A phenylalanine on a loop of glucose 1-dehydrogenase from Pseudomonadota marked the site of this nanobody design. Nearby lay a second loop, carrying a proline and a methionine, and a short helix with an arginine. All structures here were computed, and each effect on binding was a judgment of a modelled interface, never a measurement.

Target sequence: MDRLAGKVALVTGGARGIGEGIVRRFVAEGAKVMITDILDAEGQALADELGAAAQFVHHDVTSAEEWAAAIAATEAAFGMLDTLVNNAGVLFFSGFEQYTPQQIDTLIDVNLKGVILGCQLAIPAIERAGGGAIVNMSSADGIAGANAVSVYCATKFAVRGLTKALALELGPRKIRVNSIHPGGIFTPLANPMNVTKEVYDRNYWIYPAQYAGEPKDIAAAAAYLASEDARYCMGTELSVDGGMNAGHYYMGLPGSPTPPAA

Starting nanobody, numbered sequentially like the target: QVQLVESGGGLVQAGGSLRLSCAASGSTLIFSEMGWYRQAPGKQRDFLAVIFIAGVPDYADSVKGRFTISRDNAKNTAYLQMNSLKVEDTAVYYCAAGRVGEDEDVYWGQGTQVTVSS

Here is the predicted structure of the unmutated complex.
Amino acid sequence: MDRLAGKVALVTGGARGIGEGIVRRFVAEGAKVMITDILDAEGQALADELGAAAQFVHHDVTSAEEWAAAIAATEAAFGMLDTLVNNAGVLFFSGFEQYTPQQIDTLIDVNLKGVILGCQLAIPAIERAGGGAIVNMSSADGIAGANAVSVYCATKFAVRGLTKALALELGPRKIRVNSIHPGGIFTPLANPMNVTKEVYDRNYWIYPAQYAGEPKDIAAAAAYLASEDARYCMGTELSVDGGMNAGHYYMGLPGSPTPPAA
Amino acid sequence: QVQLVESGGGLVQAGGSLRLSCAASGSTLIFSEMGWYRQAPGKQRDFLAVIFIAGVPDYADSVKGRFTISRDNAKNTAYLQMNSLKVEDTAVYYCAAGRVGEDEDVYWGQGTQVTVSS
Repeated sequence: MDRLAGKVALVTGGARGIGEGIVRRFVAEGAKVMITDILDAEGQALADELGAAAQFVHHDVTSAEEWAAAIAATEAAFGMLDTLVNNAGVLFFSGFEQYTPQQIDTLIDVNLKGVILGCQLAIPAIERAGGGAIVNMSSADGIAGANAVSVYCATKFAVRGLTKALALELGPRKIRVNSIHPGGIFTPLANPMNVTKEVYDRNYWIYPAQYAGEPKDIAAAAAYLASEDARYCMGTELSVDGGMNAGHYYMGLPGSPTPPAA
Repeated sequence: QVQLVESGGGLVQAGGSLRLSCAASGSTLIFSEMGWYRQAPGKQRDFLAVIFIAGVPDYADSVKGRFTISRDNAKNTAYLQMNSLKVEDTAVYYCAAGRVGEDEDVYWGQGTQVTVSS
């Protein structure tokens, strides 16, 4: 696959999970990738595995200085930057009244401010490259709400709105901006007790797919949106959620799922 | 400084029941997963049950039908109801909990002894 040949991407949160999946897919499709994360050991190990196609730099997305350094490192390593994937994110389950100010700050700073800074600071580099693409990771919880993740929802709805405004501003400047809206994705961070995929999938019985997605499912969408195949996608919301937001079941009618056995 | 504290262990006759509790302190966050394991003398730690944040449970085959895991998210507490206990269930029972994010992988309790007498 050469769909991303000649492209140079910076992928935030690229050391694990969805971000790792995107990095691997981009390299497999011919891109050069700067992997950025705060997870130094994992990020460097992935870069070493991928050889000349990838490098790693430490990157706290809440820091404008570290954004500038990551962008500079990308241009130094690969000669350009034309593709940005804003994937770094955090999630806290809590009752709304139980969030601490620090938890609120972390959610907003990583999930929203980090995306804003990345878009702002990458634009000059992407224009130097002659144009390109920005892919913002939102969520199914950026289109519809979910209880116990209220502040997370707020940040992911905001990323969707930002994406649309930037698509209008940057489209005439040859920069496409789109968002991806994952459902539940089976990753090491989403599975701290290391249960099997089959066990984990029991949580998804009520959705059309009836299983959790995997990083490769999101990576395919990111590769599409970064590629020339998506040249007419501007401000779009690409849901990859196993049908989570398609609608509601009326139980007992055709297609109604059955709860897993206890 | 999240801490898990198990309670409810003790001595029980075969055929009896016991309810273990695992209370979490040091965080207001809801754990994405809570679970129970046990370790018999000279054996490895065995998985028993896990319960996800939405209340969907899963069980090891050896305890399915006899043990029930539940959780109270408001109290940050998990429970293990153990019925029809057998001498083979004698072990130290450990609570475990995990959450989504870049925090620590899994938190463990210190364990509580369950002894089933014939």

The nanobody's CDR1 lay along target F93, its CDR2 faced the helix around V199 and R202, and its CDR3 reached L91 and P192. Each step altered the working design, the best so far, and was compared with it. Mutations always refer to the nanobody.

The first step was T28→R/I30→V/V56→I/V100→M. T28 had hydrogen-bonded to the backbone of target Q98, and I30 had lain against F93 and S94. V56 had only grazed the helix, while V100 had rested on L91 and F93. Computed binding went down sharply. The complex could no longer be modelled with confidence, and no single mutation could be blamed.

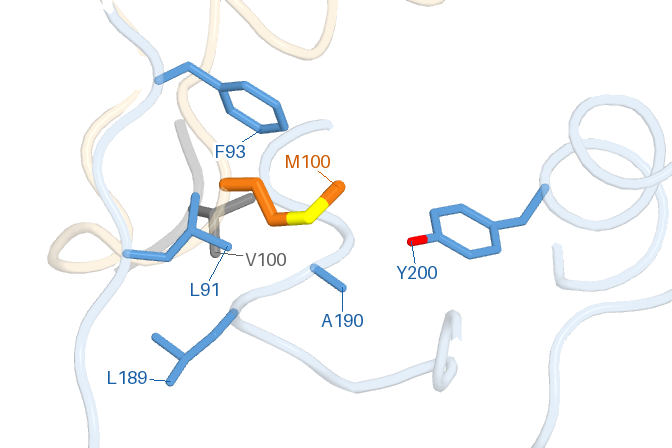
V100→M beside target L91, F93 and L189, with the old side chain gray, the new one orange and the target blue. Here and below, any dashes link polar atoms that lie close in one sampled model; the text goes by what most predictions agree on, which may be fewer bonds.

I30→L altered a CDR1 residue that touched target F93 and S94 and shared a backbone hydrogen bond with F93. It came out ahead in the prediction and entered the working design. Leucine kept those contacts, while in CDR3, V100 gained target A190 and G101 formed a backbone hydrogen bond with L189. Moving the side-chain branch outward may have let the nanobody settle more closely.

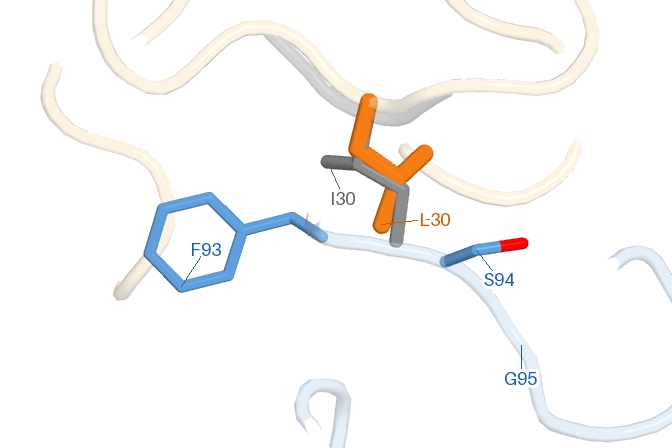
I30→L near target F93, S94 and G95.

Next came L29→W/V56→N/D58→I/E104→Y. L29 had leaned on target F92 and Q103, V56 on R202, and D58 on V199. D58 and E104 had formed salt bridges with R202 and R16, respectively. This variant fell far behind in the prediction. No reliable pose emerged, so the lost charges and the added aromatic bulk remained equally possible causes.

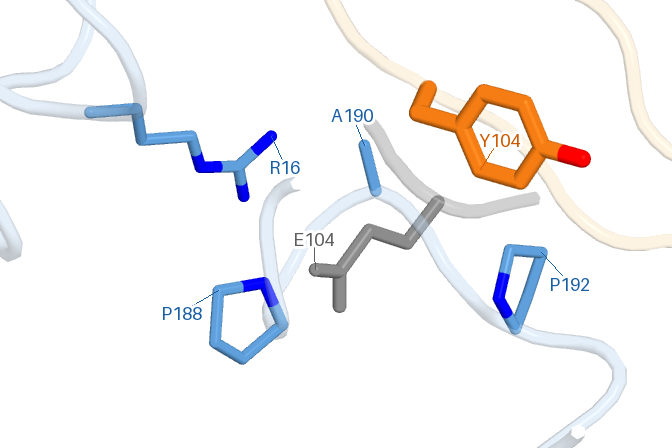
E104→Y near target R16, P188 and P192.

In M34→D/V50→I/F52→G/G101→S, the most extensively engaged residue was F52 of CDR2, which had covered target V195, V199, Y200 and N203. V50 had touched M193 and V195, M34 had brushed M193, and G101 had bonded to the L189 backbone. Computed binding went down steeply. I50 kept its partners and S101 met F92, but G52 scarcely reached N203, and T28 lost its hydrogen bonds. Removing the ring probably contributed, though a normally buried methionine had also become charged.

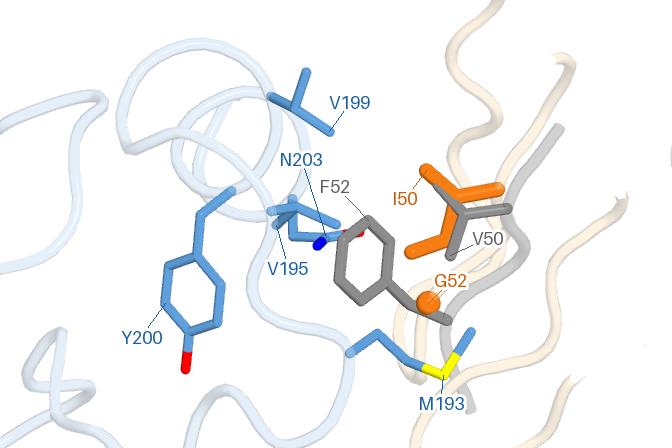
V50→I/F52→G facing target M193, V195, V199, Y200 and N203.

F52→T changed only that ring, with its broad contact from target V195 to N203. Computed binding went down. Threonine touched V195 alone, apparently too short to span the largely hydrophobic patch.

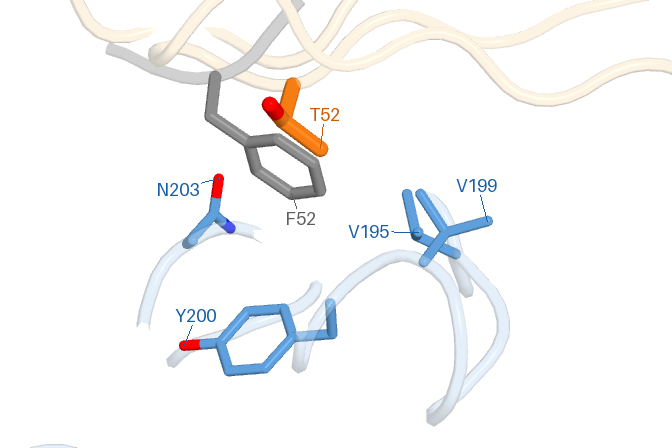
F52→T opposite target V195, V199, Y200 and N203.

F52→Q put a longer polar side chain against the same patch. It came out behind the phenylalanine in the prediction. Glutamine reached target Y200 and hydrogen-bonded to N203 but left both valines, and G101 lost its bond to L189. One hydrogen bond seemed a poor exchange for a broad nonpolar surface.

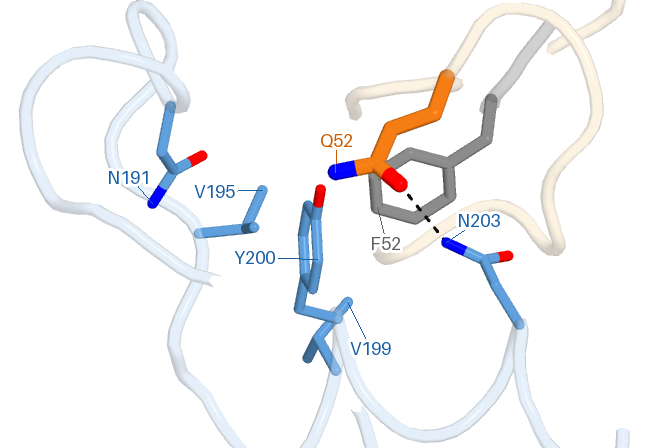
F52→Q among target V195, V199, Y200 and N203.

D58→W replaced the CDR2 aspartate that touched target V199 and paired with R202. Computed binding held about level, and the mutation was not kept. Tryptophan lay against both residues without a salt bridge. Aromatic rings can pack favorably against arginine, which may have offset the lost charge pair.

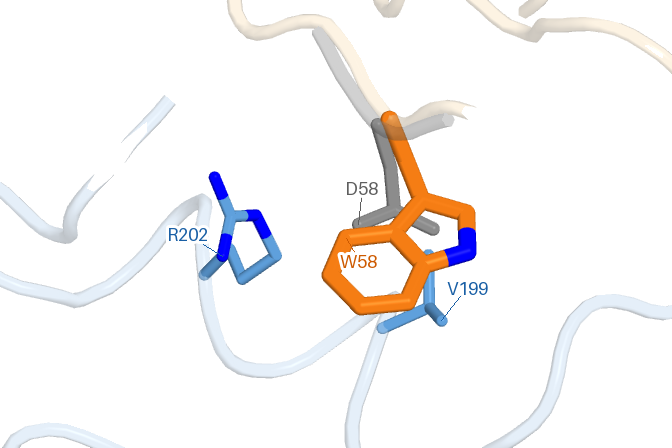
D58→W beside target V199 and R202.

E33→Q concerned a CDR1 residue that nestled against target N191, P192 and M193 and hydrogen-bonded to the M193 backbone. Computed binding went up, and the working design took the glutamine. It retained these contacts and added a hydrogen bond to N191, while the backbone of T28 gained one to S94. An amide can both donate and accept hydrogen bonds, and probably cost less to bury than a charged carboxylate.

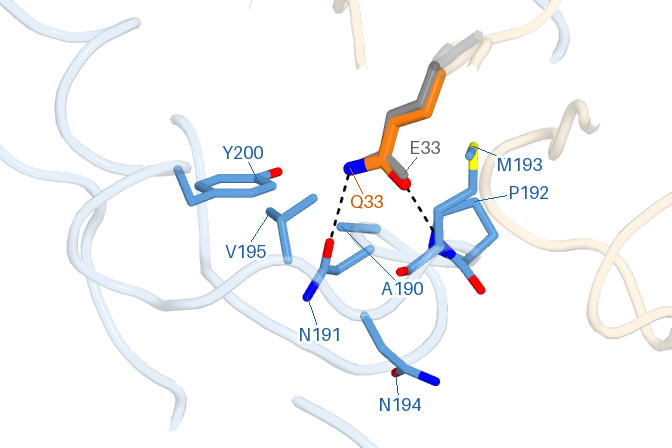
E33→Q against target N191, P192 and M193.

The following step was D58→Y/D103→T/E104→A/D105→E. In the working design as now modelled, D58 touched only target V199, and the three acidic CDR3 residues had no consistent partner. The combination came out ahead in the prediction and was carried forward. Y58 lay on V199 and R202, A104 settled on L189 and P192, and V106 gained P192. T103 and E105 made only glancing contact, while the hydrogen bonds from T28 to Q98 and from G101 to L189 disappeared. Trading idle charges for nonpolar contact plausibly helped, but the credit belonged to the set.

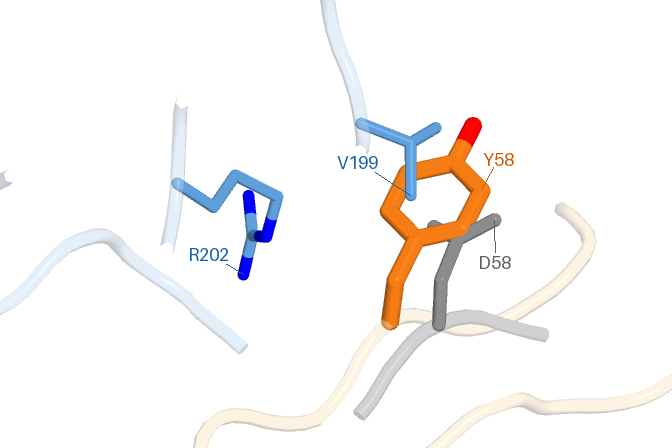
D58→Y beside target V199 and R202.

Q33→F exchanged the amide bonded to target N191 and the M193 backbone for a ring. Computed binding went down heavily. The model found no dependable placement for the nanobody, suggesting that this niche could not accommodate a bulky group unable to form those hydrogen bonds.

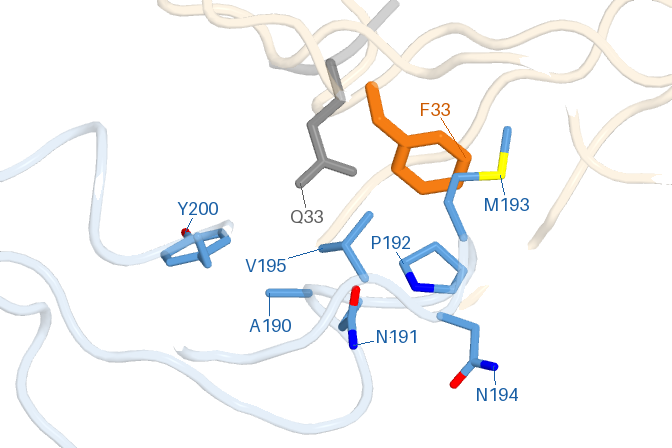
Q33→F near target N191, P192 and M193.

L30→I/Q33→E/E102→A/A104→R restored two starting residues and altered CDR3. L30 had lain on target F93 and S94, and Q33 had bonded to N191. The backbone of E102 had bonded to R16, and A104 had touched L189 and P192. The prediction put this variant behind. I30 kept its contacts, but the bonds to N191 and R16 vanished, and R104 left L189 while bonding to the P192 backbone. The result agreed with the earlier single mutations at 30 and 33, leaving the CDR3 contribution uncertain.

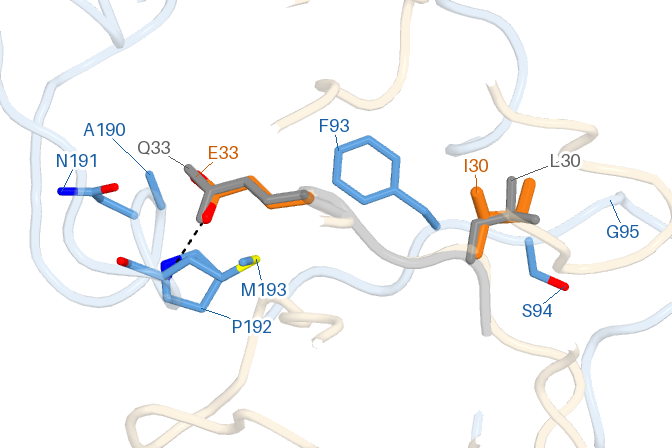
Q33→E/L30→I with target F93, S94, N191, P192 and M193.

V56→I lengthened a CDR2 side chain resting on target R202. Computed binding was essentially unchanged, so valine stayed. Isoleucine met the same arginine, and its extra carbon found no new partner.

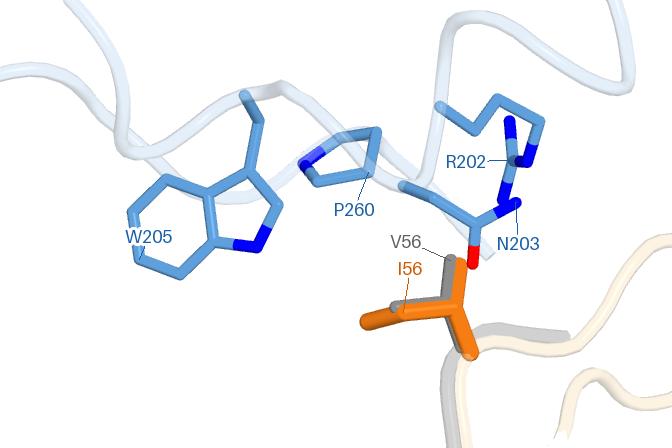
V56→I near target R202, N203 and W205.

I53→L reshaped a CDR2 contact with target F93. The two designs came out about even in the prediction, and isoleucine was retained. Leucine also touched the ring, and E102 picked up V90. Either aliphatic shape appeared adequate here.

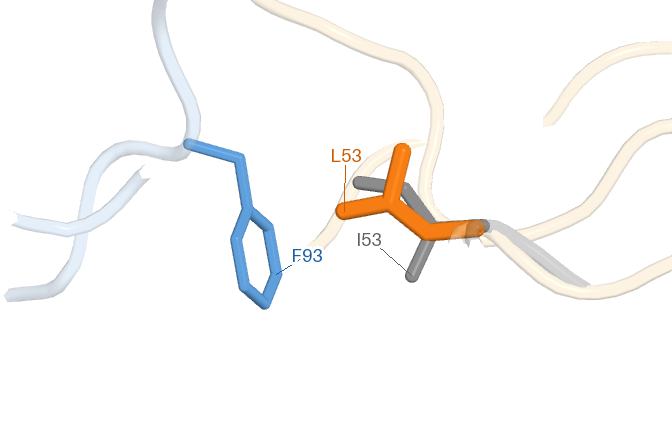
I53→L beside target F93.

L30→V/S32→V/G98→Y/V106→L involved both target loops. L30 had touched F93 and S94, and S32 had touched F93. V106 had rested on P192 and M193, which G98 barely reached. The variant came out far behind in the prediction and was set aside. V30 lost S94, Y98 pressed on P192, and V32 and L106 kept their partners. The unmutated Q33 lost both hydrogen bonds, perhaps displaced by the added bulk, though no mutation was tested alone.

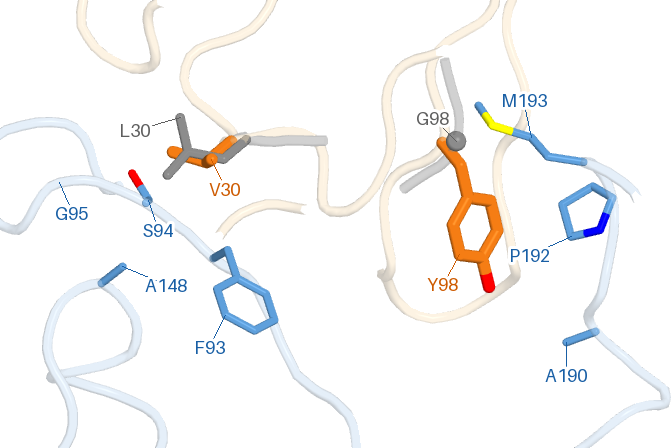
L30→V/G98→Y near target F93, S94, P192 and M193.

The best design overall carried I30→L/E33→Q/D58→Y/D103→T/E104→A/D105→E. It came out far ahead of the start in the prediction, with a confidently modelled interface.

Final nanobody: QVQLVESGGGLVQAGGSLRLSCAASGSTLLFSQMGWYRQAPGKQRDFLAVIFIAGVPYYADSVKGRFTISRDNAKNTAYLQMNSLKVEDTAVYYCAAGRVGETAEVYWGQGTQVTVSS

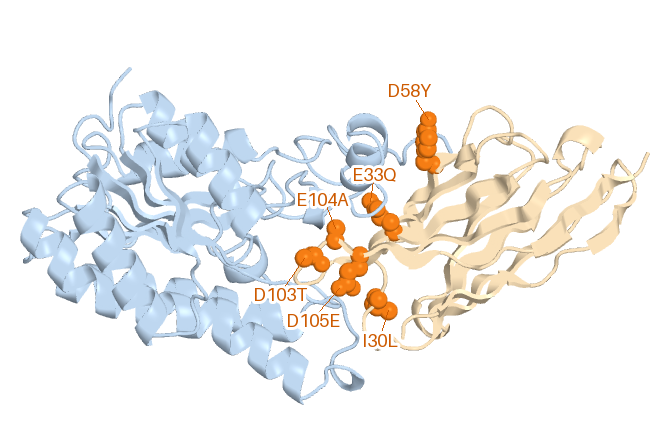
The final complex, with the target pale blue, the nanobody pale orange and the side chains that differ from the start as orange spheres.

The predictions favored a nanobody that surrounded target F93 with aliphatic side chains at 30, 53 and 100, with leucine preferred over isoleucine at 30 and either acceptable at 53. The N191–M193 loop was best served by a neutral amide at 33, and the patch of V195, V199 and Y200 by phenylalanine at 52. Beside R202, an aromatic residue at 58 could replace the salt bridge, and alanine at 104 fitted against L189 and P192 as part of a favored combination. The predictions argued against small or polar residues at 52, against a charge or a ring at 33 and, more tentatively, against added bulk around P192.